Side-chain substitutions in a minibinder against XisI

A helix-borne tyrosine, flanked by an exposed strand and a loop carrying a phenylalanine, marked the site on the target, the XisI protein from Bacteroidota. The binder was a 67-residue minibinder. Every structure and binding effect described here was computed, and however reasonable they look, none was measured.

Target sequence: MDSKVNTYRTLITELLTQYANAPAIFIGDDQVEEQLIIDAERDHYQILTIGWENGKRVYYPVFHLDIKNGKIWVQEDATDFDIVGELERRGVSKDDIVLAFHAPYKRPYTGYAVA

Starting binder sequence: QSSKEKLFEQFKNSPEYEKVKKEIEEAISNKSPDKIKLLEKGGLSTIYFYKRDGNKLVLDKEITFPQ

Structure prediction before any mutation:
């Protein structure tokens, strides 16, 4: 029980850290950054892109994952990294993944957990 | 060390080096807005090019090559 959730905490942290540490260039005046946000006490895990580019606001979650009731809730995935596929490759069952960016009535058709 | 130099260093021995370097330099020269990200997965490298759409950066194109 606790070891499963601790395994998920470690896995999410490793995957998001891998993404955040991967080389990136923000073209323009370098006023945009990626912020890795890890709250393992409350099980909220994010990467944000935040800043200003050519006088315009850039601000959005790249990833937002939670652990809730022993399952990984994918609240946002704004990349082609395929973090859901990476979780499965690392041994996370589809029954432990909730695609939370889908409205609840759509989740039964995804093949993943509804909650 | 600049983010560009770090990125080039990651793939300079790749057979795709000259092509990818040229594309990155063109993007920088054009001030094309954007984010360039190198991800390595399963023995492959992918360079992702993003463009701004509103307050987000969205994928525009990608180049995948072996390590």
């Amino acid at each position: 029980m606790d070891s499963k959730v601790n395994t998920y905490r470690t896995l999410i942290t490793e995957l998001l850290t891998q993404y955040a540490n991967a080389p990136a260039i923000f073209i323009g005046d370098d006023q945009v950054e990626e912020q890795l946000i890890i709250d393992a006490e409350r099980d909220h895990y994010q990467i944000l892109t935040i800043g200003w580019e050519n006088g315009k606001r850039v601000y959005y979650p790249v990833f937002h994952l939670d652990i809730k009731n022993g399952k990984i809730w994918v609240q946002e995935d704004a990349t082609d990294f395929d973090i859901v596929g990476e979780l499965e490759r690392r041994g996370v069952s589809k029954d432990d993944i909730v695609l939370a960016f889908h409205a609840p009535y759509k989740r039964p058709y995804t093949g993943y957990a509804v909650a | 060390q600049s983010s560009k130099e770090k990125l080039f260093e990651q793939f300079k021995n790749s057979p795709e080096y000259e092509k990818v370097k040229k594309e990155i330099e063109e993007a920088i020269s054009n001030k094309s807005p954007d984010k360039i990200k190198l991800l390595e997965k399963g023995g492959l490298s992918t360079i992702y090019f993003y463009k701004r759409d509103g307050n987000k950066l969205v994928l525009d194109k990608e180049i995948t090559f072996p390590q």

The binder's first strand began paired with the target's backbone from Pro23 to Ile27, near the target's Tyr19 and Phe81. Each candidate carried several binder substitutions and was compared with the working design, the best one up to that point.

(1) S32Y, K37Y and K56I together gave a large predicted loss. The binder's Lys37 had lain against the target's Tyr19, Ala22 and Ala24, hydrogen-bonded to the backbone of Tyr19 and Ala22, and formed a salt bridge with Glu34. Lys56 had rested on the target's Tyr60, while Ser32 had no lasting contact. The candidate could not be placed reliably, so its contacts were unknown, though losing the charged tip at position 37 was a plausible cause. The starting sequence remained the working design.

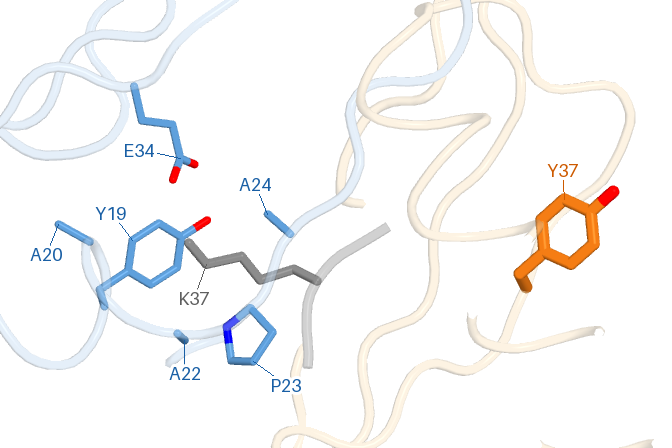
K37Y near the target's Tyr19, Ala22 and Glu34, overlaid on the earlier pose, with the old side chain gray, the new one orange and target residues blue. The close-ups each come from a single predicted structure, whose polar contacts are dashed; only those that persist from model to model count as bonds in the text.

(2) K4L, S32T and L39F were predicted to improve binding. The binder's Leu39 had touched the target's Tyr19 and Phe81, and Phe39 reached Gln18 as well, suggesting that a broad ring filled this aromatic patch better. The binder's Glu40 gained a backbone hydrogen bond to Gln18, and its Tyr48 met Phe81, although Asn55 lost its bonds to the target's Tyr59. Leu4 kept the contact with the target's Ile25, and Thr32 stayed off the interface. This became the working design.

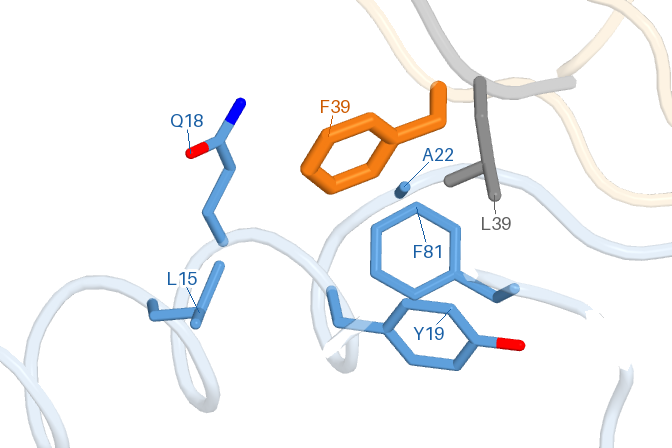
L39F among the target's Gln18, Tyr19 and Phe81.

(3) The pair S3R and K37V was predicted to be strongly deleterious and was dropped. Position 3 only grazed the target before and after. Val37 kept the contact with the target's Ala24 but lost those with Tyr19, Ala22 and Glu34. Short and uncharged, valine could replace neither lysine's reach nor its polar bonds, which probably explained much of the loss.

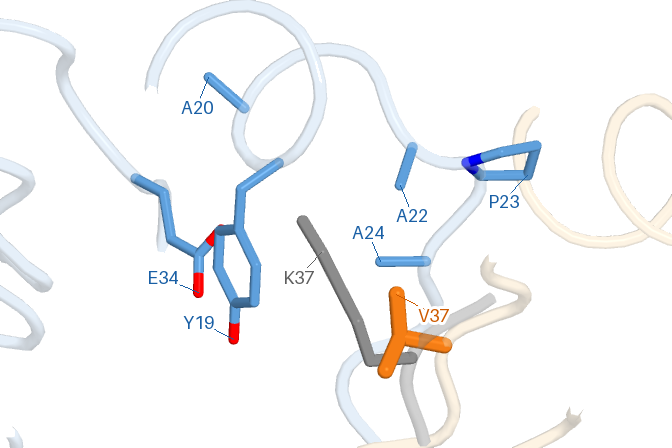
K37V beside the target's Tyr19, Ala22, Ala24 and Glu34.

(4) L7W, P33A and I36V produced a predicted loss, leaving the working design unchanged. The binder's Leu7 had covered the target's Pro23 and Ile25, whereas Trp7 found no stable partner. Val36 preserved the backbone pairing with Ile25 but gave up isoleucine's side-chain contacts with Ile25 and Ile27. Position 33 remained marginal. Thinner coverage of this hydrophobic strand was a likely cost.

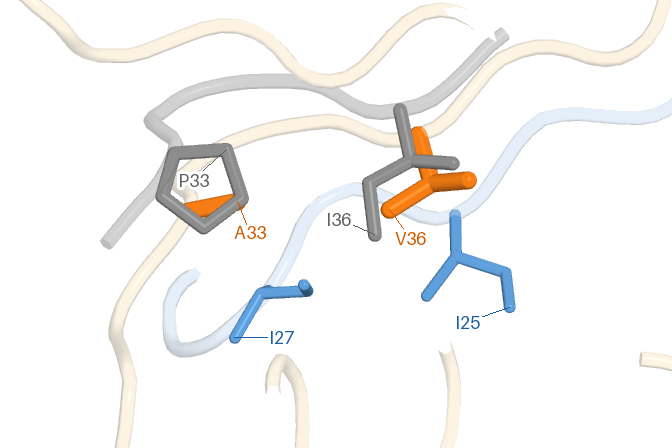
I36V and P33A near the target's Ile25 and Ile27.

(5) L4W, K35F and L59R were predicted to impair binding and were not kept. Trp4 added a backbone hydrogen bond to the target's Ala24, and Arg59 traded a backbone bond to the target's Asp80 for a salt bridge. Phe35 still touched the target's Phe26, but lacked lysine's hydrogen bond to Tyr19 and salt bridge with Glu34. The binder's Phe39 and Glu40 also lost the target's Gln18. These losses apparently outweighed the additions.

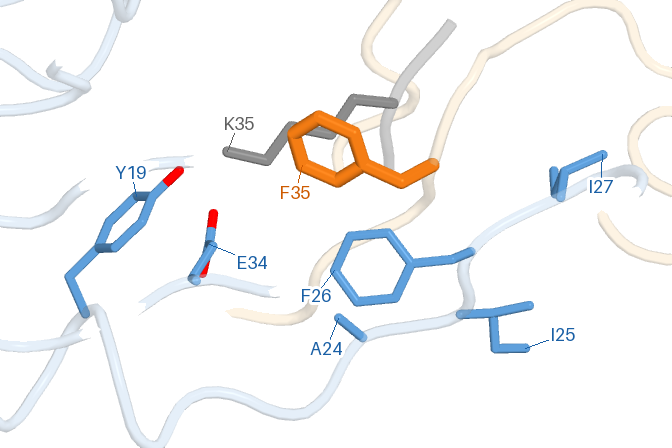
K35F beside the target's Tyr19, Phe26 and Glu34.

(6) K41R and K56R brought a predicted gain. Arg41 kept lysine's salt bridge with the target's Glu86 and now lay against both Glu86 and Arg89, despite the latter's like charge. Lys56 had only touched the target's Ala78, while Arg56 added a hydrogen bond to the Asp77 backbone and a salt bridge with Asp80. The binder's Leu57 also paired with the Asp80 backbone. Arginine's broad, bond-donating tip seemed to suit these acidic patches, and both substitutions entered the working design.

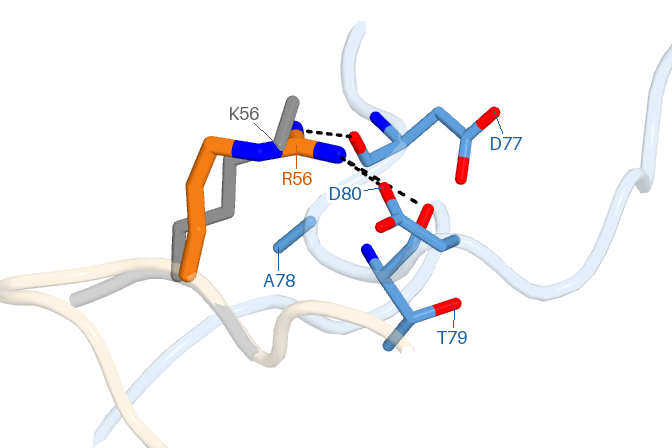
K56R along the target's Asp77, Ala78, Thr79 and Asp80.

(7) With I36F and L59K, the predicted loss was large. Phe36 kept the strand pairing and touched the target's Ile25 as well as Ile27, and Lys59 reproduced leucine's contacts with Asp80. Neither local change explained the result. Elsewhere, the binder's Lys35 lost its bond to the target's Tyr19, and Arg56 switched its salt bridge from the target's Asp80 to Glu76, hinting at a disturbed fit. The candidate was discarded.

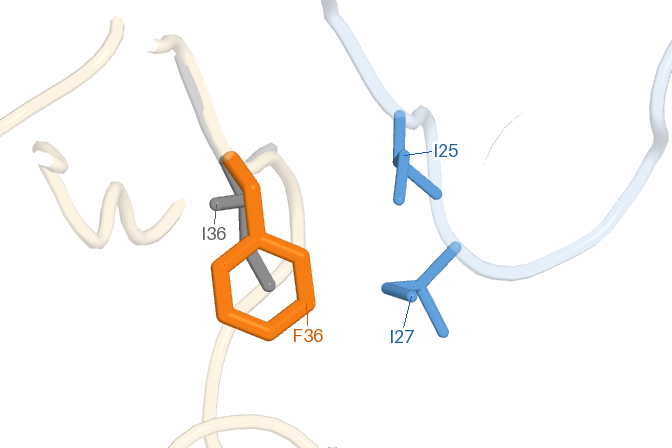
I36F against the target's Ile25 and Ile27.

(8) F39Y, Y50W and V58L were predicted to be deleterious, so the working design stood. Tyr39 retained phenylalanine's partners, reached the target's Glu86 and hydrogen-bonded to Arg90. The binder's position 50, in its second strand, moved from the target's Asp80 to Tyr19 and Phe81, while position 58 remained peripheral. The contacts gave no clear explanation, although enlarged neighboring rings may have crowded the same patch.

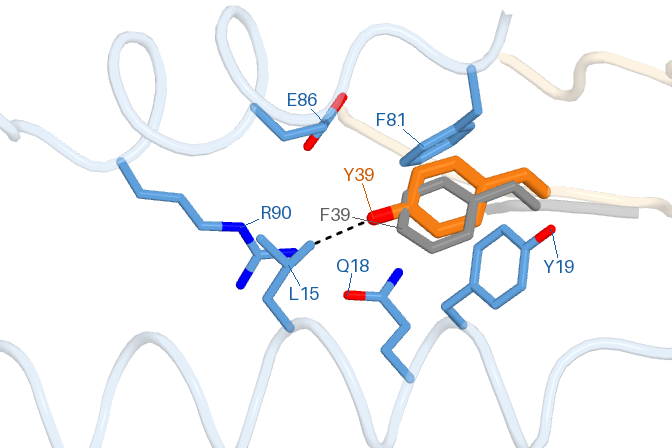
F39Y among the target's Gln18, Tyr19, Phe81, Glu86 and Arg90.

(9) F39S with R41L was predicted to impair binding severely and was set aside. Ser39 scarcely reached the target's Phe81 and left Gln18 and Tyr19 altogether. Leu41 settled against Phe81 but could not form arginine's salt bridge with the target's Glu86. The first strand had thus surrendered both an aromatic contact and a charge pair, either of which could have been costly.

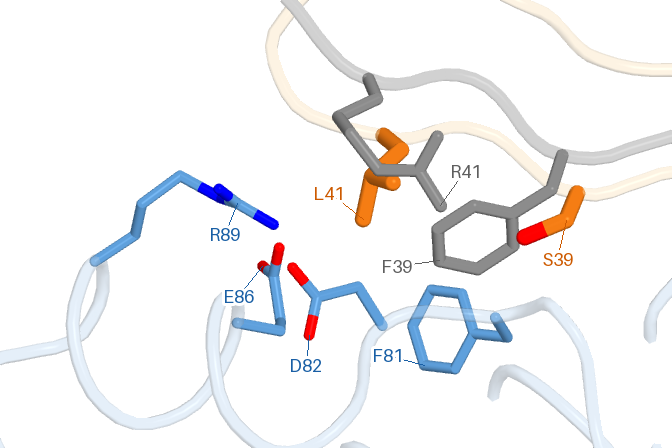
R41L and F39S near the target's Phe81, Glu86 and Arg89, with the old binder overlaid on the new pose.

(10) A predicted loss followed K37N, L38M and R41K, and none was retained. Asn37 touched only the target's Ala24, so polarity without lysine's length and charge appeared insufficient. Met38 kept the backbone pairing with the target's Pro23 but lost leucine's side-chain contact there. Lys41 preserved the salt bridge with the target's Glu86 without lying as closely against it.

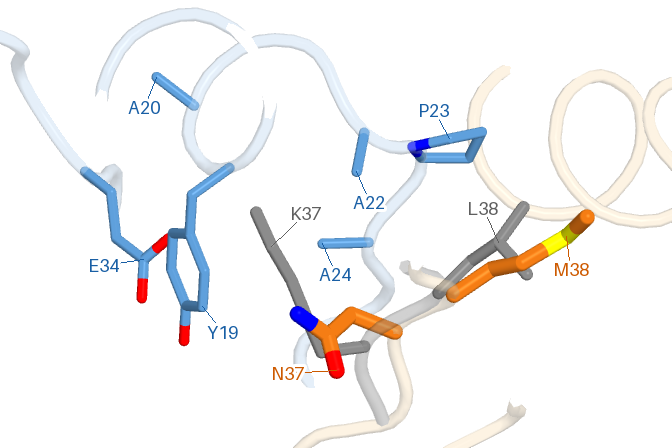
K37N and L38M near the target's Tyr19, Pro23, Ala24 and Glu34.

(11) S3L, K37Y and N55Y were predicted to be highly deleterious. Tyr37 bonded to the target's Tyr19 backbone and touched Tyr19, Ala22 and Phe81, but lost the Glu34 salt bridge and the Ala22 hydrogen bond. It may also have displaced the binder's Phe39, which no longer met Tyr19. Leu3 stayed marginal, and Tyr55 added the target's Ala78 to the existing Tyr60 contact. The working design was kept.

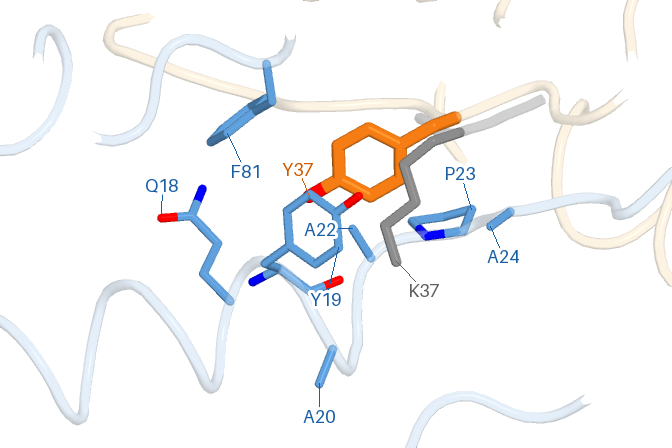
K37Y among the target's Tyr19, Ala22 and Phe81.

(12) R41K, R52K and N55D led to a predicted loss and were rejected. Lys41 and Lys52 maintained the salt bridges with the target's Glu86 and Glu53, respectively, but Lys41 lacked arginine's close packing. Asp55 left the target's Tyr60, and the binder's Tyr50 and Arg56 lost their hold on Asp80. An added negative charge may have been unwelcome near that acidic loop.

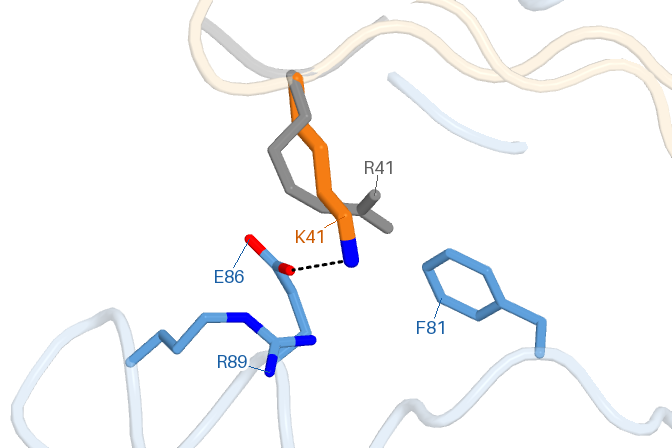
R41K near the target's Phe81, Glu86 and Arg89.

(13) L4A, L38F and L57Y were predicted to be beneficial. Phe38 preserved leucine's backbone pairing and side-chain contact with the target's Pro23. Tyr57 kept the backbone bonds to the target's Ala78 and Asp80 but lost the Thr79 contact, and Ala4 only brushed Ile25. The binder's Lys6 and Ile28 newly met the target's Pro23 and Ile27, respectively. The substituted residues' own contacts did not explain the gain, but all three passed into the working design.

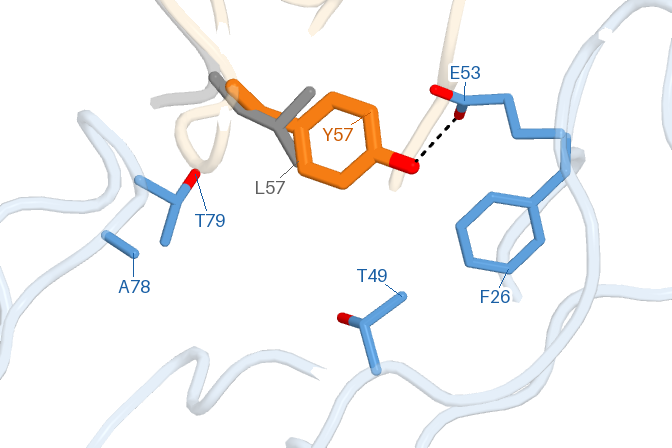
L57Y near the target's Phe26, Thr49, Glu53, Ala78 and Thr79.

(14) P33L, K37V and R41I caused a large predicted loss and went no further. Val37 again retained only the target's Ala24. Ile41 touched the target's Phe81 and Glu86 but formed no salt bridge, and Leu33, like proline, hardly reached Ile27. Hydrophobic contact seemed a poor exchange for the first strand's charge pairs with the target's Glu34 and Glu86.

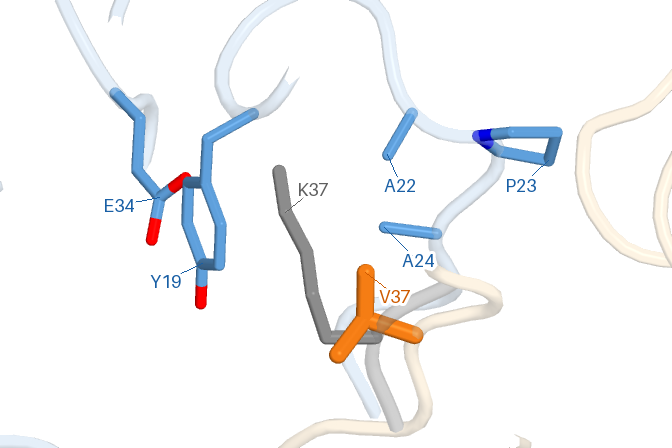
K37V near the target's Tyr19, Ala22, Ala24 and Glu34.

(15) I28W, I36S and F39D were predicted to impair binding greatly, and the working design stayed. The binder's Ile28 had touched the target's Ile27, Ile36 had paired with Ile25, and Phe39 had sat among Gln18, Tyr19 and Phe81. No dependable arrangement emerged for the new complex. On chemical grounds, aspartate was a poor match for an aromatic patch, and serine may have weakened the pairing strand.

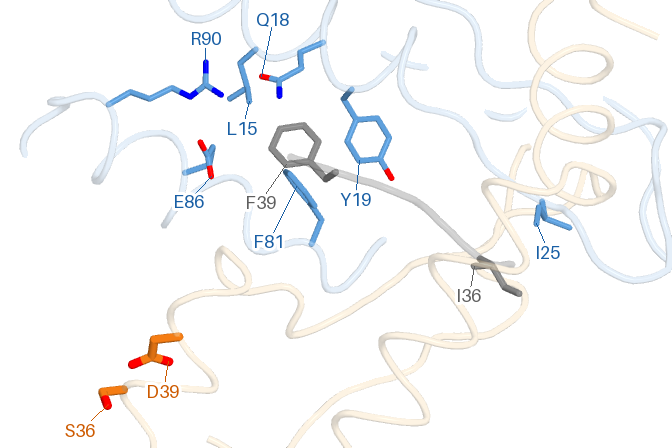
F39D and I36S near the target's Tyr19, Ile25 and Phe81, overlaid on the earlier pose.

(16) For S3E, R41K and N55D, the result was a large predicted loss. Glu3 made firmer contact than serine with the target's Ala24 and Ile25, and Asp55 stayed on Tyr60. Lys41, however, lost the salt bridge and only skimmed the target's Glu86, while the binder's Tyr50 let go of Thr79 and Asp80. Lysine appeared a less dependable partner than arginine at position 41. Nothing was carried forward.

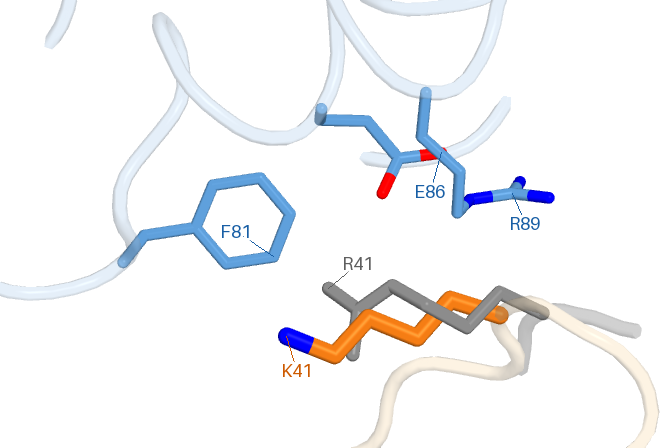
R41K beside the target's Glu86 and Arg89.

(17) S3N, I28M and Y50H were predicted to be strongly deleterious and were abandoned. Asn3 lost serine's faint contacts, and Met28 left the target's Ile27. Tyr50 had hydrogen-bonded to the target's Thr79 and rested on Asp80, whereas His50 only bonded to Asp80. The binder's first helix also lost contacts with the target's Pro23 and Ile25, so the damage was probably spread across the interface.

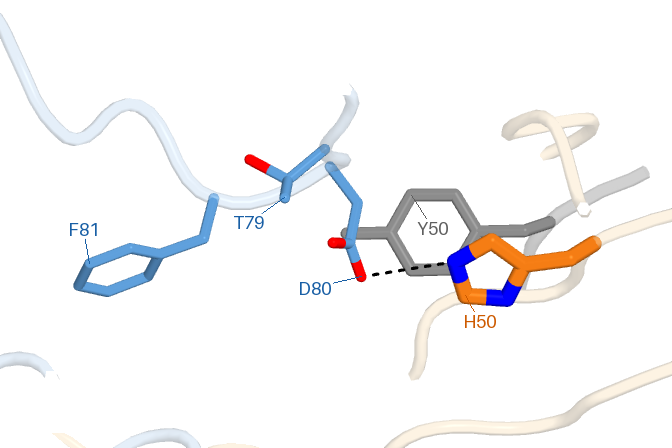
Y50H beside the target's Thr79, Asp80 and Phe81.

(18) A large predicted loss accompanied F39I, R41E and R56K. Ile39 held the target's Tyr19 and Phe81 but missed Gln18. Glu41 bonded to the target's Gln18 and Arg90, yet faced the like charge of Glu86. Lys56 moved to the target's Tyr60, giving up arginine's contacts with Asp77, Ala78 and Asp80. The new bonds apparently could not compensate, and the working design was unchanged.

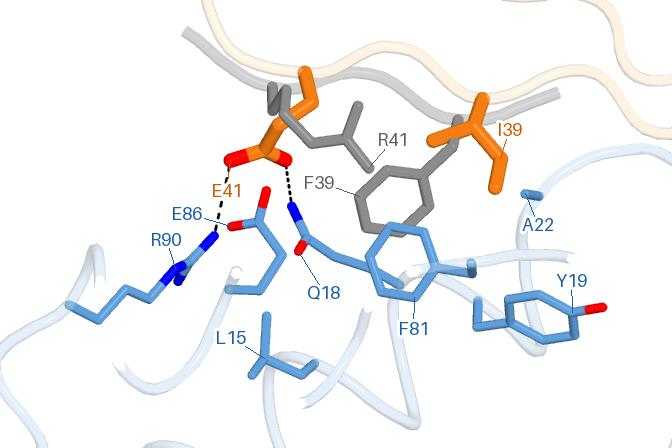
F39I and R41E among the target's Gln18, Tyr19, Phe81, Glu86 and Arg90.

(19) S3E, R41E and Y57L were predicted to impair binding sharply and were not adopted. Glu41 again paired with the target's Arg90 while sitting near Glu86, where repulsion was likely. Leu57 regained the target's Thr79 but lost the backbone pairing with Asp80, and Glu3 remained at the fringe. The binder's Tyr50 also lost its hydrogen bond to Thr79.

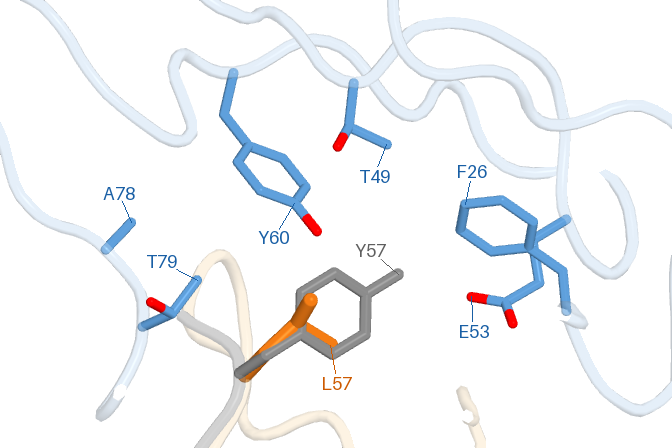
Y57L near the target's Phe26, Tyr60, Ala78 and Thr79.

Candidate 13 was the best design overall, with a confidently modelled interface and a large predicted gain over the start. It carried K4A, S32T, L38F, L39F, K41R, K56R and L57Y.

Final binder sequence: QSSAEKLFEQFKNSPEYEKVKKEIEEAISNKTPDKIKFFERGGLSTIYFYKRDGNRYVLDKEITFPQ

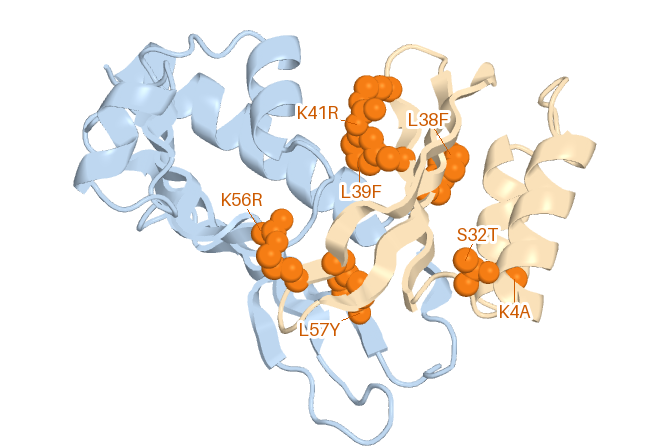
The whole final complex, with the target pale blue, the binder pale orange and side chains that differ from the start as orange spheres.

Because no substitution was tested alone, the preferences at individual positions remained inferences. The predictions favored a binder whose first strand paired with the target's Pro23, Ile25 and Ile27, with Leu7, Ile28, Ile36 and Phe38 supplying hydrophobic side chains nearby. Along that strand, they favored lysines at 35 and 37 to engage the target's Tyr19 and Glu34, phenylalanine at 39 for the patch formed by Gln18, Tyr19 and Phe81, and arginine at 41 opposite Glu86. At the target's segment from Asp77 to Asp80, they favored the binder's Tyr50 and Arg56, together with backbone pairing from Tyr57.

The predictions argued against replacing the binder's Lys37, since tyrosine, valine and asparagine appeared only in losing candidates. They also disfavored small or acidic residues at 39, hydrophobic or acidic residues at 41, and aspartate at 55. Extra bulk or additional bonds brought no predicted benefit when the established charge pairs and aromatic contacts were lost along the way.